Editing a minibinder against an Enterococcus hulanensis GyrI-like protein

The target is a GyrI-like domain-containing protein from Enterococcus hulanensis, and the sequence used may represent only one domain. Its site centres on a loop running from Gly131 to Asn137, with the hydrophobic Met132, Phe133 and Leu134 in the middle. Nearby lie Lys128 on a strand and Phe35 and Lys36 on a helix.

Target sequence: MKYKVEARVIESFQVAFMKYEGKIAEANEFFPSVFKSVRGKSNGAPLFNFLKINSEKKEGIMELCVPTSELPIGNAIRTKKMKSFRAICTTHIGSYDTLQNAYHAMYEFAQKNKVALSVTGIREVYIKGPGMFLKGNPDKYITEIQIPVVEK

Starting binder sequence: DPSREFQERLVALLRRIAAALRAGQSEELIEALERRFDEVPYSNNGIDFDADDEESEEALEEYREARR

The two are predicted to dock like this:
Amino acid sequence: MKYKVEARVIESFQVAFMKYEGKIAEANEFFPSVFKSVRGKSNGAPLFNFLKINSEKKEGIMELCVPTSELPIGNAIRTKKMKSFRAICTTHIGSYDTLQNAYHAMYEFAQKNKVALSVTGIREVYIKGPGMFLKGNPDKYITEIQIPVVEK
Amino acid sequence: DPSREFQERLVALLRRIAAALRAGQSEELIEALERRFDEVPYSNNGIDFDADDEESEEALEEYREARR
């Protein structure tokens, strides 16, 4: 798969979110709690915001975010405004098994163009993915990856 | 029992999705039904789909087989 890597400014937006620490592969099980807290009323695709990654252990500290203008029900889910930042972005179409190909293309782009990338604040935006119970067709999943550019 | 009736409707919808897959219905129709199934828990204050129920597990497996 060929990737188009572009730099752009990611605008500010409000999210309902929860903080998660653990196995990255298991984090998506907690998205339903965030969606339920706003009664399913989102105004954008859900996303992971990776704060810290241990690639060897496949663990992370991250935020599970649902874009919304709603106030969440209960105490466990909070809101915040995600700040604007500059990033390189690319879109991956396909199953998550091949997501690493998108990352490789982005790091290659950054190296070739001498763009310094942050190791924190990487986002995976799940434009189209599995539902709570049903996988659907993984070949048609759409994920945008956003890697912040280190400011001078 | 509203909880049981809710569960039965979701199992029935899941079986409809599996049947539609086997019949070769359009991917657009299938995706619309899948989305409907996955959105119901968010709109149903306090009543959730019980995926661990034996009938539910059977219907989910039937769906997974049909999706292959």

The binder has 68 residues and meets the site through three helices and a loop. All structures and outcomes here are computed, and none has been measured. Edits always refer to the binder, and each mutant is built on and compared with the current lead, initially the starting design.

1. The mutant is p.Ile17Met + p.Glu34Asp + p.Phe49Leu. Ile17 in helix 1 grazes target Leu134, Glu34 in helix 2 packs against it, and Phe49 in the loop rests on target Phe133. The combination is predicted to weaken binding and is dropped. No reliable placement emerges. Shortening residue 34 and losing the ring at 49 may both thin the packing, but their effects cannot be separated.

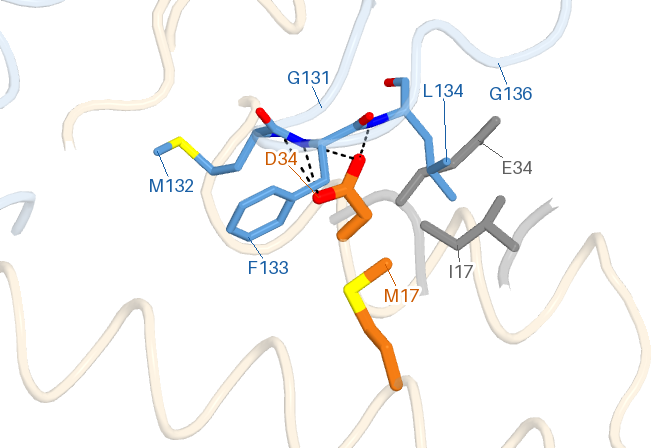
Close-up of p.Glu34Asp and p.Ile17Met near target Phe133 and Leu134, with old side chains gray, new ones orange and target residues blue. Throughout, dashed lines are the polar contacts of just the one model drawn; the text goes by what most predictions agree on, which may be fewer bonds.

2. The single edit p.Glu34Lys reverses the charge of the helix 2 residue lying against target Leu134. The modelled interface deteriorates, and the starting design remains the current lead. The mutant's position is uncertain. Lysine could offer similar aliphatic packing, so charge is a plausible cause, given the nearby target Lys128.

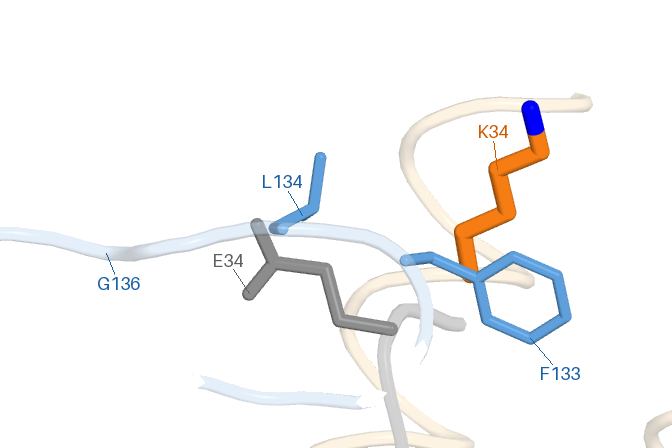
The edit p.Glu34Lys beside target Phe133, Leu134 and Gly136.

3. In p.Ile17Thr + p.Arg67Pro, Ile17 has only a glancing contact with target Leu134, while Arg67, in helix 3, packs on target Gly136 and Asn137 and hydrogen-bonds to the Gly136 backbone. The pair is predicted to weaken binding greatly and is discarded. No dependable complex is found. Proline cannot donate that hydrogen bond and may distort the helix end, while threonine may loosen the binder's own packing.

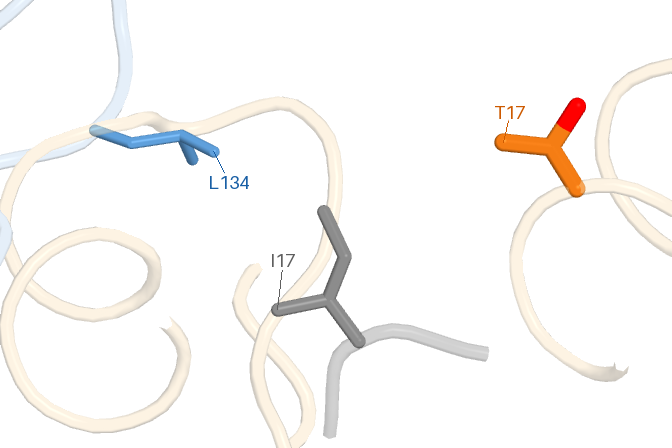
Overlay of p.Ile17Thr near target Leu134.

4. Next comes p.Glu34Tyr + p.Tyr63Trp + p.Arg67Gln. Glu34 and helix 3's Tyr63 both contact target Leu134, and Tyr63 and Arg67 hydrogen-bond to the target Gly136 backbone. The modelled interface deteriorates sharply, so none is kept. The new contacts are unresolved. Larger side chains may crowd the leucine, and tryptophan lacks tyrosine's hydroxyl.

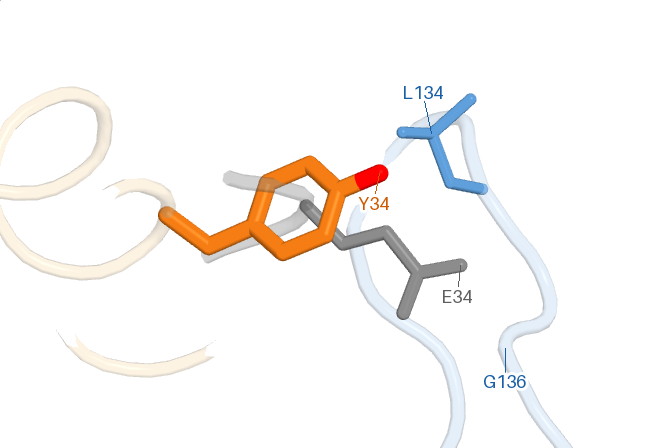
Overlay of p.Glu34Tyr with target Leu134 and Gly136.

5. This mutant carries p.Glu27Pro + p.Asp38Asn + p.Leu60Phe + p.Tyr63Asn. Glu27 brushes target Asn137 and Lys140, and Leu60 brushes target Phe133 and Leu134. Asp38, in helix 2, packs on target Gly131 and Leu134 and hydrogen-bonds to the backbone of Met132 and Phe133; Tyr63 engages target Leu134 and Gly136. The set is predicted to weaken binding severely and is rejected. Without a trustworthy pose, suspects include a proline within helix 2, a neutralized backbone partner at 38 and the missing ring at 63.

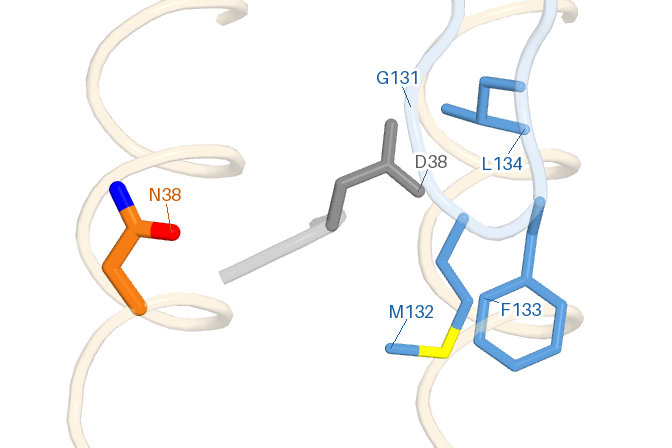
Overlay of p.Asp38Asn against target Gly131 through Leu134.

6. The edits p.Asp38Val + p.Phe49Tyr + p.Tyr63Gln alter the aspartate bonded to the target loop's backbone, a ring on target Phe133, and the tyrosine spanning target Leu134 and Gly136. The modelled interface deteriorates greatly, leaving the current lead unchanged. The binder has no convincing placement. Valine's side chain cannot hydrogen-bond, which may matter, although the other edits could contribute.

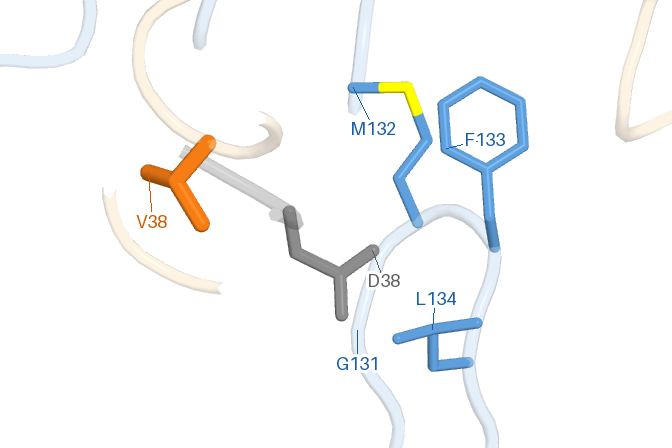
Overlay of p.Asp38Val beside target Gly131, Met132, Phe133 and Leu134.

7. On its own, p.Phe37Lys replaces a helix 2 ring that packs on target Phe133 and Leu134. It is predicted to weaken binding drastically and is not retained. No reliable complex remains. A flexible, charged side chain is probably a poor substitute for a broad nonpolar surface against these hydrophobic residues.

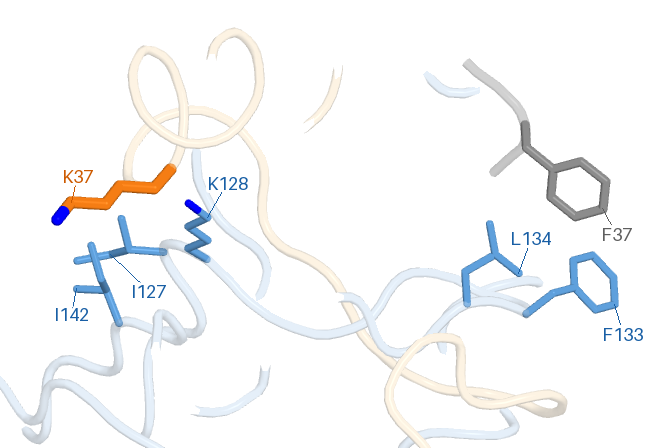
Overlay of p.Phe37Lys near target Lys128, Phe133 and Leu134.

8. The edit p.Asp48Glu lengthens a loop residue that forms a salt bridge with target Lys36. The modelled interface improves, and this mutant becomes the current lead. Glu48 has no persistent target contact in this model, and binder Tyr42 loses its packing on target Gly40. The contacts do not explain the gain.

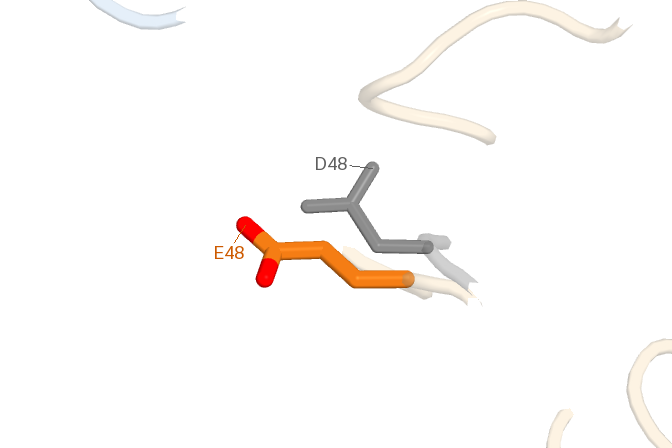
Overlay of p.Asp48Glu, with no target residue close enough to be drawn.

9. In p.Leu14Ile + p.Glu27Asp + p.Ala51Pro, Leu14 of helix 1 packs on target Leu134, Glu27 of helix 2 skims target Asn137, and Ala51 in the loop contacts target Phe133. Together they are predicted to strengthen binding, and all are carried forward. Asp27 forms a salt bridge with target Lys140, Pro51 keeps the Phe133 contact, and Ile14 only grazes Leu134. The new charge pair and a stiffer loop are plausible contributors, though neither is tested alone.

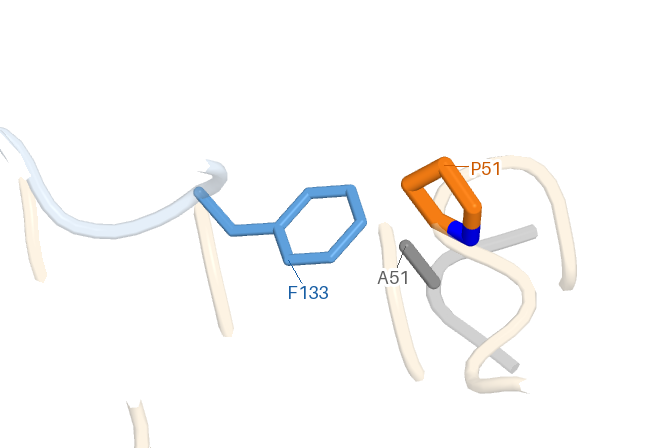
The edit p.Ala51Pro beside target Phe133.

10. The mutant is p.Glu31Lys + p.Tyr42Ala + p.Tyr63Phe. In the current lead, helix 2's Glu31 pairs with target Lys128 and Lys140, Tyr42 packs on target Phe35 and Met132, and Tyr63 contacts target Leu134 and the Gly136 backbone. The modelled interface deteriorates steeply, and the mutant is set aside. Its pose is undetermined. Each edit has a possible cost: charge repulsion at 31, lost packing at 42 and a missing hydroxyl at 63.

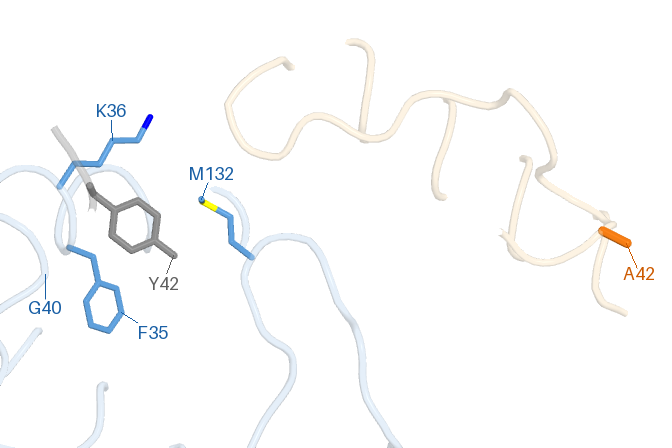
Overlay of p.Tyr42Ala with target Phe35, Lys36, Gly40 and Met132.

11. With p.Ile14Val + p.Glu34Leu + p.Pro51Ile, the edits fall on a light contact with target Leu134, a firmer one with the same leucine, and a loop contact with target Phe133. They are predicted to weaken binding greatly and are abandoned. No contacts can be assigned with confidence. Leucine at 34 might seem suited to its hydrophobic neighbour, but it removes an acid near target lysines; losing proline may also loosen the loop.

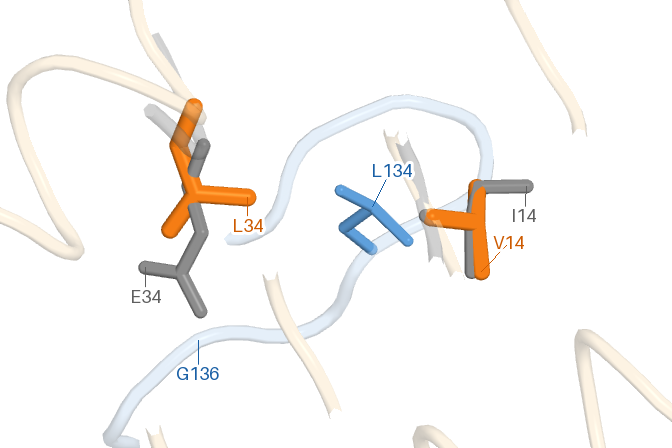
Overlay of p.Glu34Leu and p.Ile14Val near target Leu134 and Gly136.

12. The combination is p.Ile14Glu + p.Tyr42Trp + p.Ser43Ala + p.Leu60Val. Ile14 and Leu60 lightly touch the target's hydrophobic loop, Tyr42 lies on target Phe35 and Met132, and Ser43 has no lasting target contact. The modelled interface deteriorates heavily, so the current lead stands. No credible pose results. A charge at 14 or extra bulk at 42 could be responsible, but neither is isolated.

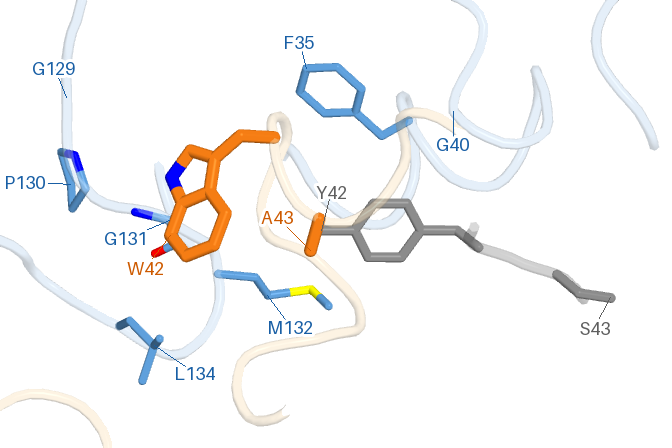
Overlay of p.Tyr42Trp and p.Ser43Ala near target Phe35, Gly40 and Met132.

13. The lone edit p.Ile14Thr puts a smaller, polar side chain in helix 1, where isoleucine just reaches target Leu134. This is predicted to weaken binding strongly, and Ile14 stays for now. The mutant cannot be placed reliably. So slight a contact does not account for so large a loss, which may be indirect and specific to this sequence background.

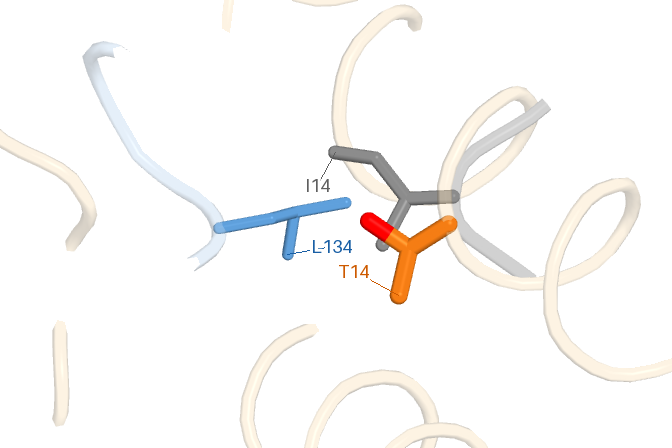
The edit p.Ile14Thr near target Leu134.

14. The pair p.Glu34Asp + p.Arg67Asp changes residues packed on target Leu134 and on target Gly136 and Asn137, respectively. The modelled interface deteriorates sharply, and both edits are dropped. The docking is again uncertain. Aspartate is shorter than either original residue and may fail to reach these partners.

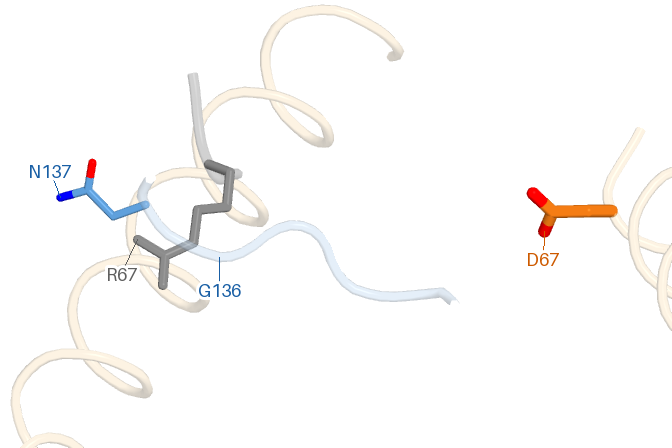
Overlay of p.Arg67Asp beside target Gly136 and Asn137.

15. In p.Glu34Lys + p.Glu48Leu + p.Leu60Gly, Glu34 contacts target Leu134, Glu48 forms a salt bridge with target Lys36 in the current lead, and Leu60 skims target Phe133 and Leu134. The mutant is predicted to weaken binding greatly and goes no further. No dependable pose appears. The edit at 34 was already unfavourable alone in the starting design; removing another acid and putting glycine in helix 3 may add to the cost.

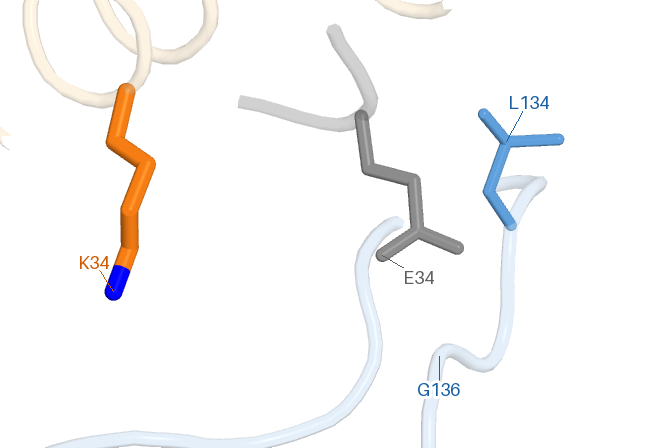
Overlay of p.Glu34Lys with target Leu134 and Gly136.

16. The edits p.Val40Ile + p.Pro41Tyr change adjacent helix 2 residues, neither in sustained contact with the target. The modelled interface improves, and both enter the current lead. Tyr41 packs on target Lys36 and Phe133, with a backbone hydrogen bond to Lys36, while Ile40 still makes no steady contact. Binder Tyr42 trades target Met132 for Pro32, and binder Arg67 loses target Asn137. The added aromatic surface is a likely contributor, though an effect of Ile40 cannot be excluded.

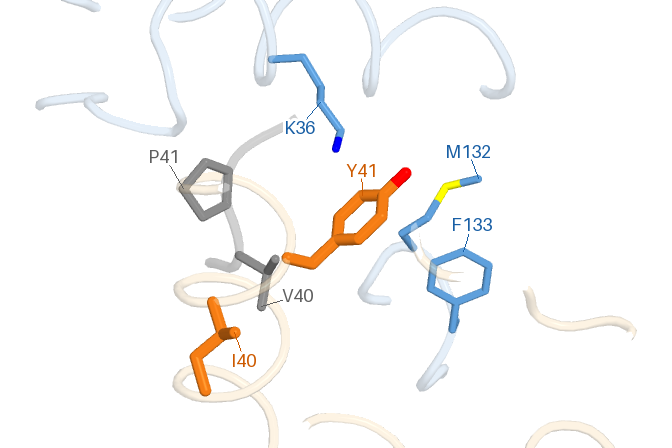
Overlay of p.Pro41Tyr and p.Val40Ile beside target Lys36, Met132 and Phe133.

17. This mutant is p.Ile14Thr + p.Glu31Asp + p.Asn45Gly + p.Arg67Trp. Ile14 grazes target Leu134, Glu31 pairs with target Lys128 and Lys140, the loop's Asn45 brushes target Arg39, and Arg67 packs on target Gly136. The set is predicted to strengthen binding and is kept. Trp67 spreads across target Gly136, Asn137 and Lys140. Asp31 packs and pairs with target Lys128, which also gains a salt bridge from binder Glu34. Thr14 still grazes Leu134, Gly45 has no steady contact, and Tyr41 loses its hydrogen bond. Broader packing and rearranged charge pairs may explain the gain. Threonine at 14, costly alone in mutant 13, is tolerated or outweighed here.

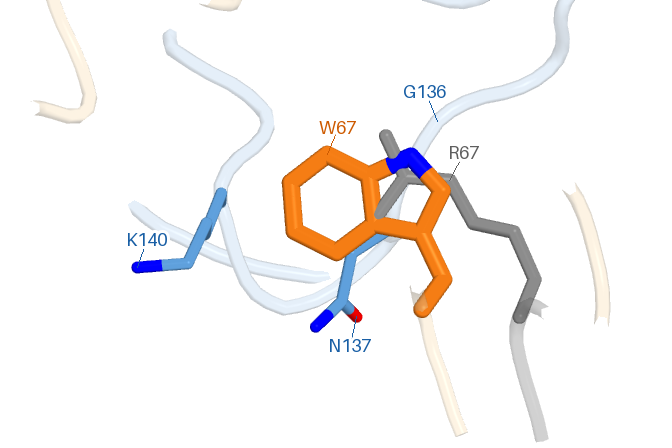
The edit p.Arg67Trp beside target Gly136, Asn137 and Lys140.

Mutant 17 is the best design overall, accumulating the edits of mutants 8, 9, 16 and 17. Its modelled interface is confident and greatly improved over the start.

Final binder sequence: DPSREFQERLVALTRRIAAALRAGQSDELIDALERRFDEIYYSNGGIEFDPDDEESEEALEEYREAWR

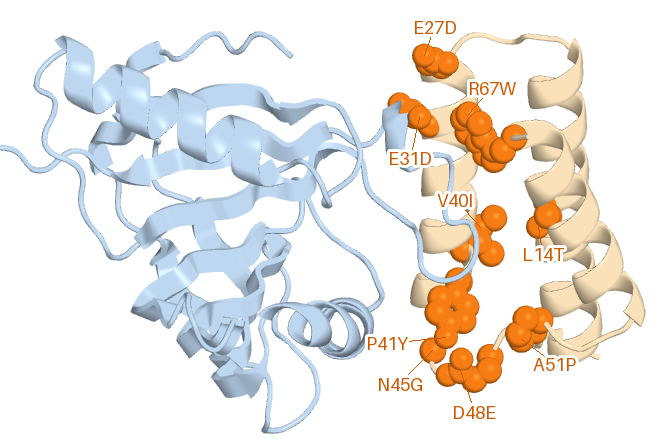
The whole final complex, with the target pale blue, the binder pale orange and side chains that differ from the start as orange spheres.

The predictions favor a binder that surrounds target Phe133 and Leu134 with rings. Binder Phe37 contacts both and has the clearest support from a single edit. Phe49, Pro51 and Tyr41 add packing on Phe133, while Tyr63 covers Leu134. At the edges, Tyr42 lies against the target helix bearing Pro32, Phe35 and Lys36, and Trp67 covers target Gly136, Asn137 and Lys140.

They also favor hydrogen-bond partners for the target loop's backbone, with binder Asp38 at Met132 and Tyr63 at Gly136, and acids facing the target's lysines: Asp27 for Lys140, Asp31 and Glu34 for Lys128, and Glu48 for Lys36. Length may matter as well as charge, since improved designs carry aspartate at 27 and 31 but glutamate at 34 and 48.

The changes to avoid most clearly are lysine at binder positions 34 and 37. Every mutant replacing Glu34, Asp38, Tyr42, Phe49 or Tyr63 is also predicted to weaken binding, though most of that evidence comes from combined edits. Position 14 calls for caution, since the same threonine appears in both a much poorer design and the best one.